Engineer: The target is a DUF1416 domain-containing protein from Actinomycetota: MAKEDAPSISGTVIRDGQPAGSVYVRLVGPSGEFVAEEYTQDDGVFSFHVAAGTWMIEARAAGAETAKQAVEVSSGEKTITVELQPA

The starting design is a nanobody, numbered sequentially along its chain: QVQLQESGGGLVQPGGSLRLSCAASGSGYNIFLMGWYRQAPGKQREQVATILAEGKTYYADSVKGRFTISRDNAKNTVYLQMNSLKPEDTAVYYCNALAYSRRYGSDYSWGQGTQVTVSS

Folding the sequences together gives this model.
């Protein structure tokens, strides 16, 4: 099996129909623990290498409600879109 | 790297219609979104319409009700149906796409543009 089967979560943050830069995207572990955080560039893209399991993605930006999304990962790349709403 | 090719621009009278097409090519990428932007002479580029992989669409207020974005996922092609065209719609229209490859990373690509001119 190629390394494409190693678990990962990737996605983009969307705000107002466009990719959102300057967003803090936090990976929270199965026990509620902070694992990692990325800060998006103008393309809004984030990516985390993870173990199989259930994870929480939390996205925070100025003027937006914090978005939270549970993600179940077994193998391979899991892709998601995270939409921010005005606060 | 994703390559984008626009087509369908041209000269049309006010009140007319045009349909733009944009085909995306590039192996190994997942497309997160595709969209259309436009730039008129002396103005900044502005969003026209965006469609997400799951089908959700967004439109600039100035084109709502007149323009429709759609997508053929099997062909990685996005379309912009432009109805009730006005002189202020005159611009170069650019297709864009945000793609991601685990192997190659993100790719936020733009086409070369296609001219739309609305004039009597």
């Amino acid at each position: 099996m190629a390394k494409e089967d190693a678990p990962s979560i990737s996605g983009t943050v969307i705000r107002d129909g466009q990719p959102a830069g300057s967003v803090y995207v936090r990976l929270v572990g199965p026990s509620g623990e902070f694992v990692a955080e990325e800060y998006t560039q103008d393309d809004g893209v984030f990516s985390f290498h993870v173990a199989a399991g259930t994870w929480m993605i939390e996205a925070r930006a100025a003027g937006a409600e914090t978005a939270k999304q549970a993600v179940e990962v077994s193998s391979g790349e899991k892709t998601i879109t995270v939409e921010l709403q005005p606060a | 790297q994703v390559q984008l090719q626009e087509s369908g621009g041209g000269l049309v009278q006010p009140g007319g219609s045009l349909r733009l097409s944009c085909a995306a090519s590039g192996s190994g990428y997942n497309i997160f979104l595709m969209g259309w932007y436009r730039q008129a002479p002396g103005k900044q580029r502005e969003q026209v319409a965006t469609i997400l992989a799951e089908g959700k669409t967004y439109y600039a207020d100035s084109v709502k009700g007149r323009f429709t974005i759609s997508r053929d996922n099997a062909k990685n092609t996005v379309y912009l149906q432009m109805n009730s065209l006005k002189p202020e719609d005159t611009a170069v229209y650019y297709c864009n796409a945000l793609a991601y490859s685990r192997r190659y990373g993100s790719d936020y690509s733009w086409g070369q543009g296609t001219q739309v001119t609305v004039s009597s």

How does it sit?

Analyst: Its CDR1 and CDR3 lie against the target's strands around T12 and V45. CDR2 reaches the target's I14 and E83, while framework residues help cradle the target loop from G17 to P19. All structures and binding effects here come from prediction, not laboratory measurement.

Engineer: The first trial changes the binder's Y to R at position 58. Can it out-bind the start in the predictions?

Analyst: No, it falls far short. Y58, in CDR2, rests against the target's I14 and G17 and hydrogen-bonds to E83. Arginine could in principle pair with that glutamate, but no reliable pose emerges, suggesting that charge cannot replace the ring.

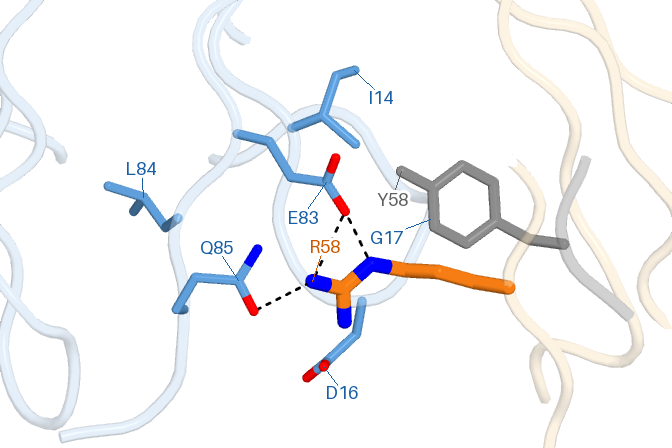
Y to R at position 58, old side chain gray and new orange, with target I14, G17 and E83 in blue. Here and below, any dashes link polar atoms that lie close in one sampled model; the text goes by what most predictions agree on, which may be fewer bonds.

Engineer: Take F to L at position 32 with Y to F at position 100. Is that a predicted gain, loss or neutral?

Analyst: Neutral. In CDR1, leucine keeps the target's T12 but loses G11, V45 and T79. In CDR3, phenylalanine gives up the hydrogen bond to target S47 but keeps the same neighbors. Those contacts may be dispensable, or the mutations may offset each other.

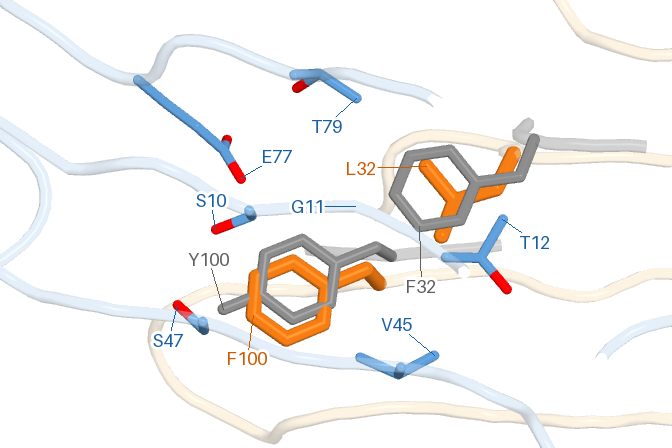
F to L at position 32 and Y to F at position 100, with target T12, V45 and S47.

Engineer: With Y to W at position 100, is the modelled binder stronger or weaker?

Analyst: Stronger, and this becomes the best design so far. Tryptophan trades the hydrogen bond to target S47 for bonds to S10 and E77, while still touching V45 and S47. Its broader ring and NH donor probably suit this partly polar surface.

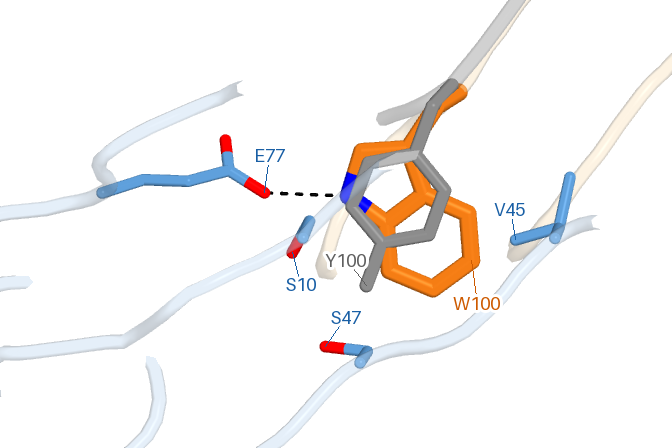
Y to W at position 100, with target S10, V45, S47 and E77.

Engineer: Does Y to R at position 108 push predicted affinity up or down?

Analyst: Far down. Y108, in CDR3, lies against the target's P19, a typical pairing of aromatic ring and proline. With arginine the complex has no dependable placement, despite target aspartates nearby.

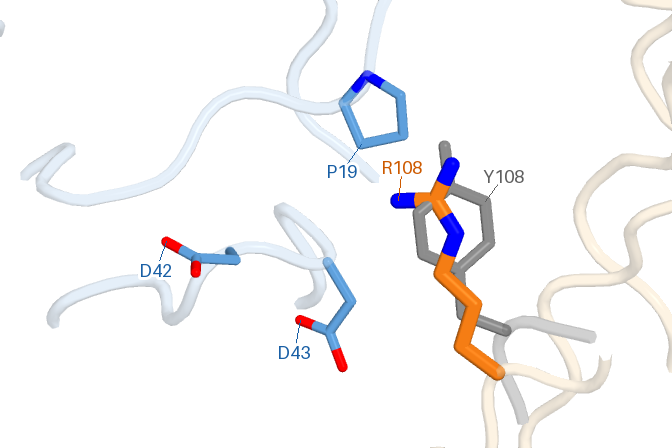
Y to R at position 108, with target P19, D42 and D43.

Engineer: Is T to L at position 50 harmful or helpful?

Analyst: Very harmful, the prediction says. T50, in CDR2, hydrogen-bonds to the backbone of target G17. Leucine is bulkier and lacks the hydroxyl, either of which might explain why no convincing pose remains.

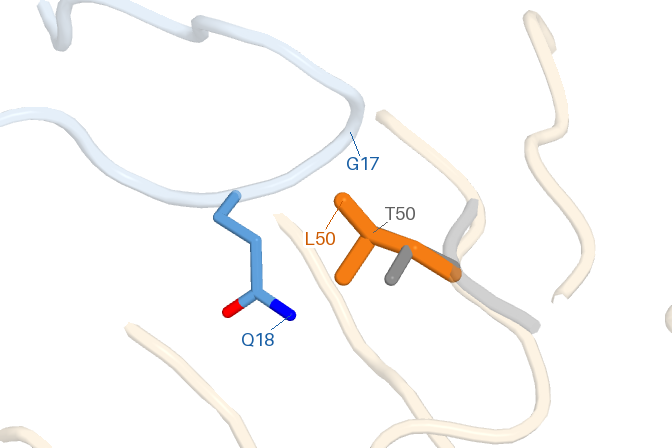
T to L at position 50, with target G17 and Q18.

Engineer: Can Y to K at position 108 beat the best design so far?

Analyst: No, it is a predicted tie, so tyrosine stays. Lysine leaves the target's P19 for D43, and the hydrogen bond to target Q18 passes from binder Y37 to Q47. The contacts don't explain why lysine fares so much better than arginine.

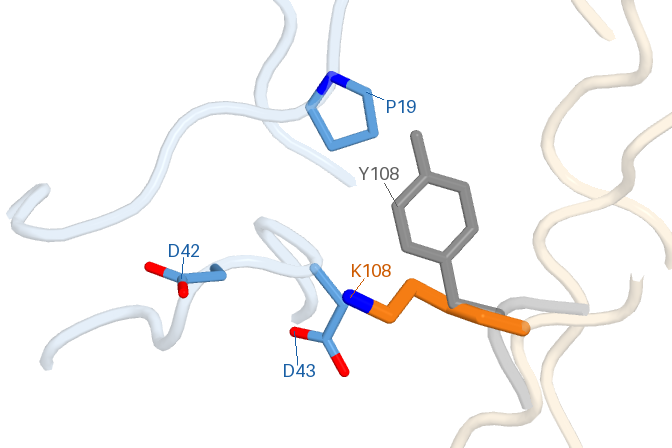
Y to K at position 108, with target P19, D42 and D43.

Engineer: How would you label S to R at position 106: gain, loss or neutral?

Analyst: A predicted loss. S106, in CDR3, hydrogen-bonds to the target's D43 and touches V45. Arginine yields no trustworthy pose, perhaps because it is too long for a spot where serine already reaches the aspartate.

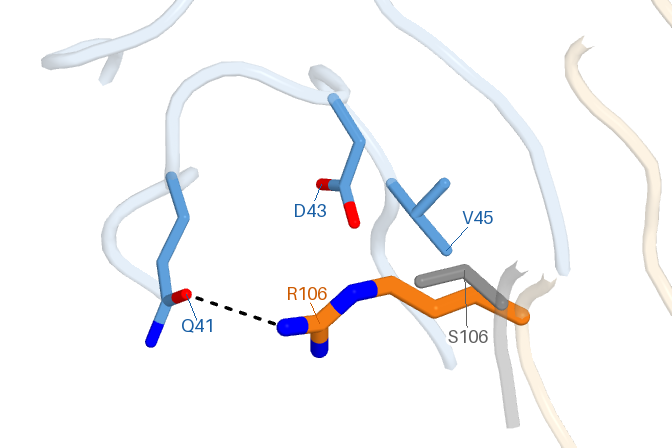
S to R at position 106, with target D43 and V45.

Engineer: Does L to I at position 33 make a stronger or weaker binder?

Analyst: Stronger in the model, and it is carried forward. This CDR1 residue keeps the target's P19 and adds I14, so branching nearer the backbone seems to fit better. Meanwhile binder Y58 lets go of I14, and Q47 moves its hydrogen bond from target G17 to Q18.

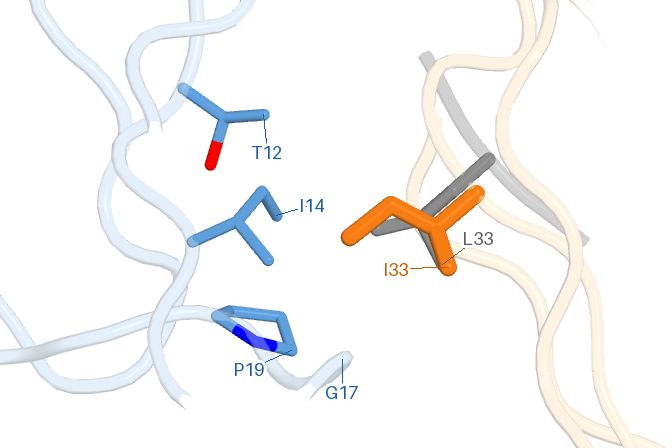
L to I at position 33, with target I14, G17 and P19.

Engineer: What's your view of Y to I at position 108: affinity up or down?

Analyst: Down, as predicted. Isoleucine loses the target's P19 and only grazes D43. Binder Y58 regains I14, but Y37 loses its hydrogen bond to Q18 and S106 leaves V45. Hydrophobicity alone apparently cannot replace the ring.

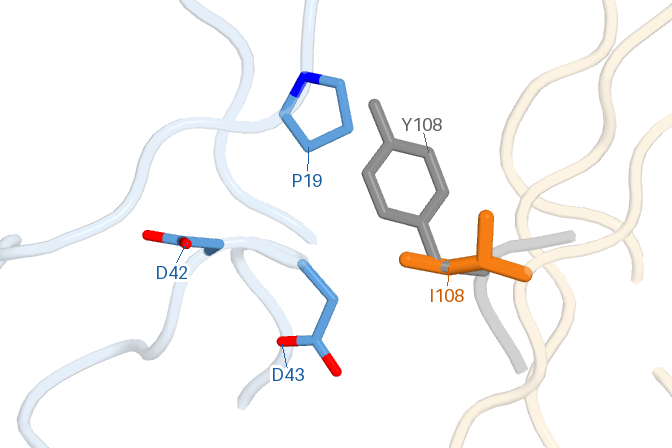
Y to I at position 108, with target P19, D42 and D43.

Engineer: Is A to N at position 53, together with Y to I at position 108, harmful or helpful?

Analyst: Severely harmful in the prediction, with no credible pose. A53, in CDR2, has no consistent target contact. Since I108 alone costs less, asparagine probably adds damage, though the contacts don't show how.

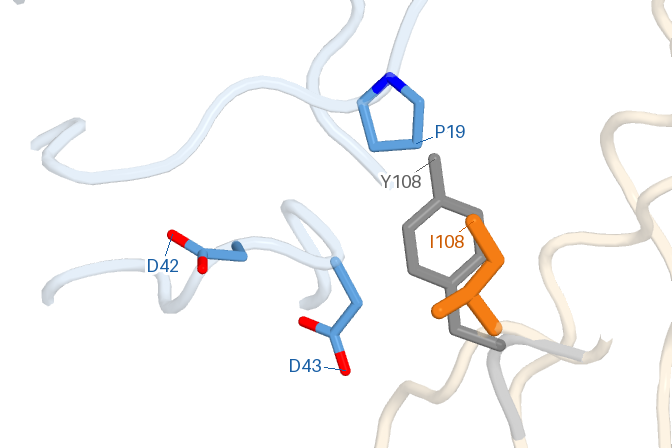
Y to I at position 108, overlaid on the earlier design's pose, with target P19, D42 and D43.

Engineer: Can Y to P at position 58 with R to L at position 103 outdo the best design so far?

Analyst: No, it is predicted to fall far short and has no settled pose. Proline removes the ring that touches target D16 and G17 and the hydroxyl bonded to E83, and may distort the backbone. R103, in CDR3, has no lasting target contact, but its share cannot be separated.

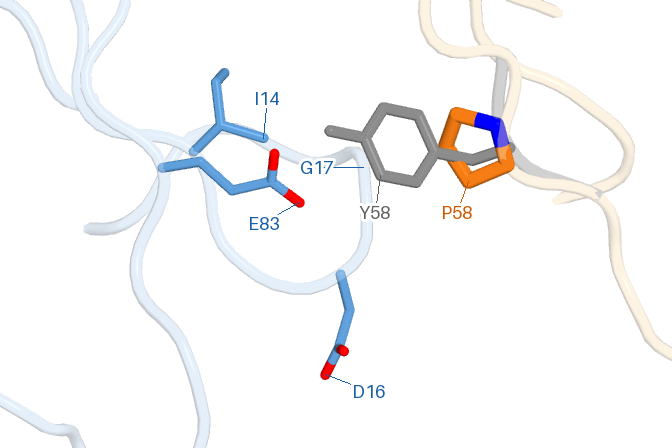
Y to P at position 58, overlaid on the earlier design's pose, with target D16, G17 and E83.

Engineer: Gain, loss or neutral for I to L at position 33 with R to M at position 102?

Analyst: A computed loss. Leucine gives up the target's I14, undoing an earlier improvement. In CDR3, methionine touches target H49 and E77 but cannot make arginine's hydrogen bonds to the E4 and A6 backbone. Both mutations may contribute.

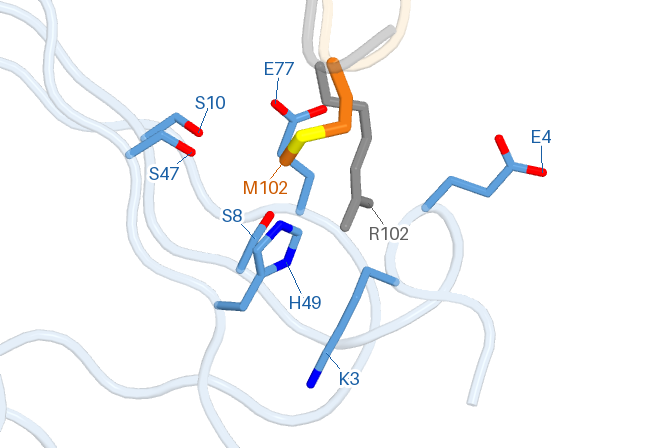
R to M at position 102, with target E4, H49 and E77.

Engineer: Stronger or weaker with Y to F at position 29 and N to I at position 30?

Analyst: Much stronger by prediction, and both CDR1 mutations are kept. N30 only brushes the target's T79, whereas isoleucine settles against it, plausibly using threonine's methyl group. Position 29 has no regular contact either way, but could shape the loop, so neither gets sole credit. Binder Q47 also regains its bond to G17, while I33 loses I14 and Y58 loses D16.

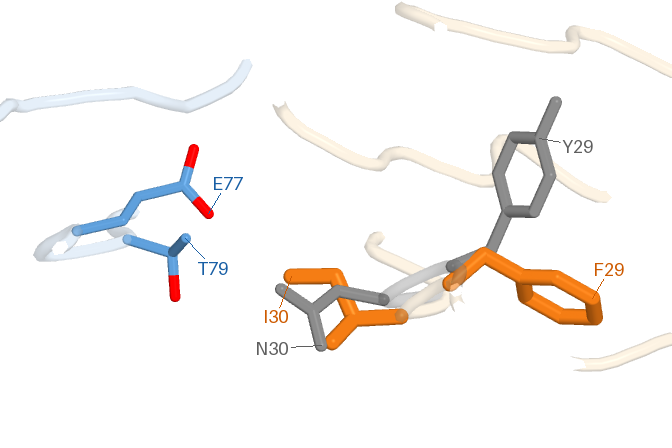
Y to F at position 29 and N to I at position 30, with target E77 and T79.

Engineer: Which way does F to D at position 32 move affinity?

Analyst: Sharply down in the model, which finds no reliable pose. F32 covers the target's G11, T12 and T79. Given that leucine is tolerated in an earlier pair, the likely problem is burying a charge there.

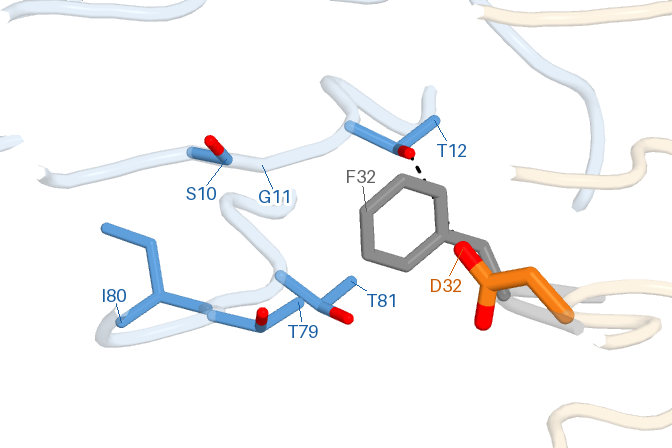
F to D at position 32, with target G11, T12 and T79.

Engineer: Is I to Y at position 33 with Y to S at position 58 harmful or helpful?

Analyst: Very harmful, apparently, with no firm placement predicted. Tyrosine may crowd the target's P19, where isoleucine fits, and serine is probably too short to span I14, G17 and E83. Either could be responsible.

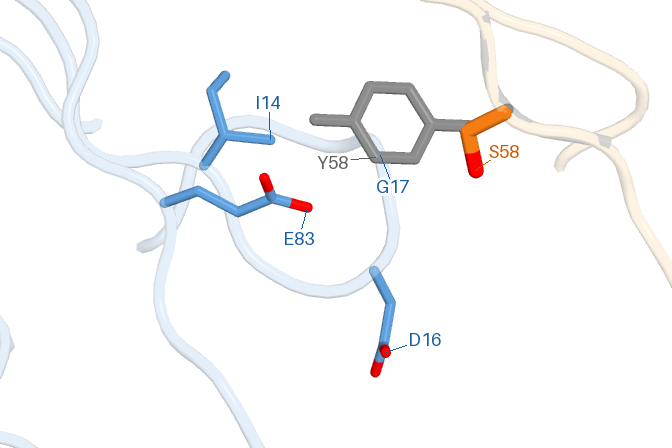
Y to S at position 58, overlaid on the earlier design's pose, with target I14, G17 and E83.

Engineer: On the present background, can Y to K at position 108 out-bind the best design so far?

Analyst: No, this time it falls short in the prediction. Tyrosine now touches both P19 and D43 on the target, so lysine, reaching only D43, adds nothing new there. Binder I33 regains I14, but Y37 loses its packing against Q18. A tie on one background need not transfer to another.

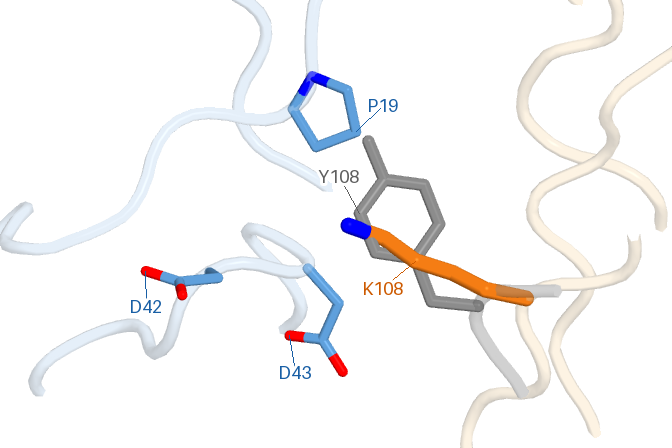
Y to K at position 108, with target P19, D42 and D43.

Engineer: How do you label K to E at position 56 with Y to L at position 58?

Analyst: A large predicted loss, without a dependable pose. K56, in CDR2, forms a salt bridge with target E83, which glutamate would be expected to repel. Leucine also removes Y58's hydrogen bond to E83, so the two effects are entangled.

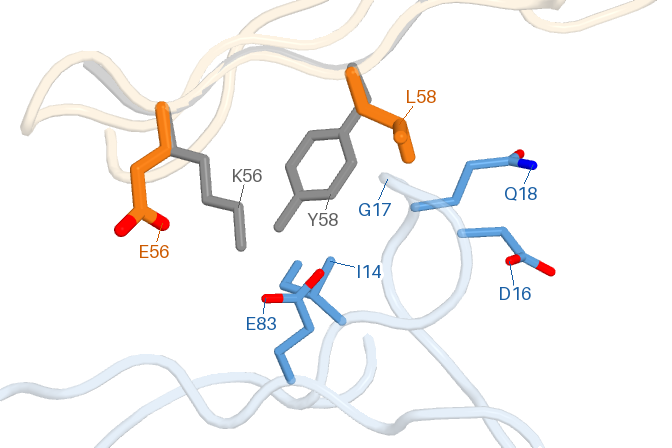
K to E at position 56 and Y to L at position 58, overlaid on the earlier design's pose, with target I14, G17 and E83.

Engineer: Does R to Q at position 102 give a stronger or weaker binder?

Analyst: Much weaker, as modelled. Glutamine keeps the hydrogen bond to target S8 and the contact with E77, and touches E4, but loses the bond to the A6 backbone. Arginine's reach and positive charge probably both matter among these acidic residues.

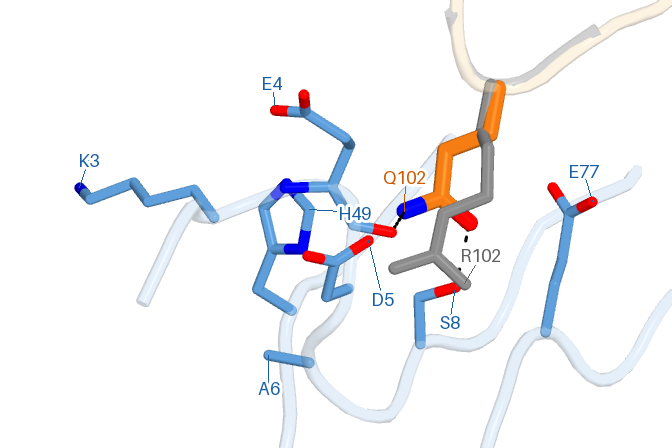
R to Q at position 102, with target E4, A6, S8 and E77.

Engineer: Which design comes out best overall, and what does this target want?

Analyst: The one carrying F29, I30, I33 and W100, predicted to bind far better than the start, with a confident interface: QVQLQESGGGLVQPGGSLRLSCAASGSGFIIFIMGWYRQAPGKQREQVATILAEGKTYYADSVKGRFTISRDNAKNTVYLQMNSLKPEDTAVYYCNALAWSRRYGSDYSWGQGTQVTVSS

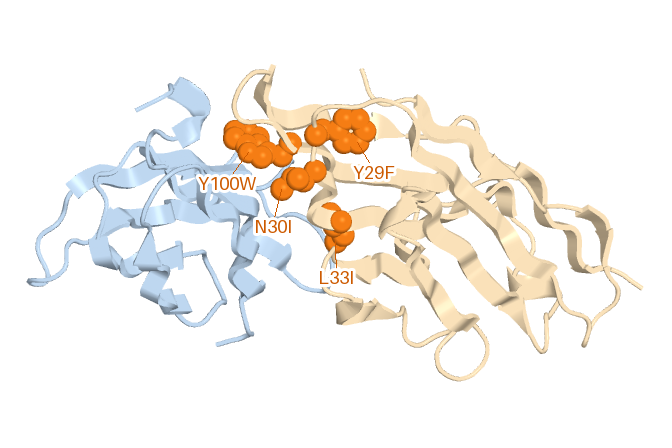
The whole final complex, target pale blue and binder pale orange, with side chains that differ from the start as orange spheres.

Analyst: The predictions favor nonpolar side chains in CDR1: I30 against the target's T79, paired with F29; F32 over G11 and T12; and I33 against P19. In CDR3 they favor tryptophan at 100, across target S10, V45, S47 and E77, and tyrosine at 108, against P19 and D43.

Around these, they favor keeping the binder's polar anchors: T50 to the G17 backbone, Y58 and probably K56 to E83, R102 to A6 and S8, and S106 to D43. Binder Y37, Q47, L52 and L98 also contact the target, but are never varied.

They argue against a negative charge at 32, extra bulk at 50 or 106, and replacing Y58 or R102. Although the target is acidic, putting arginine at 58, 106 or 108 lowers predicted binding, so fit appears to matter more than simply adding opposite charge.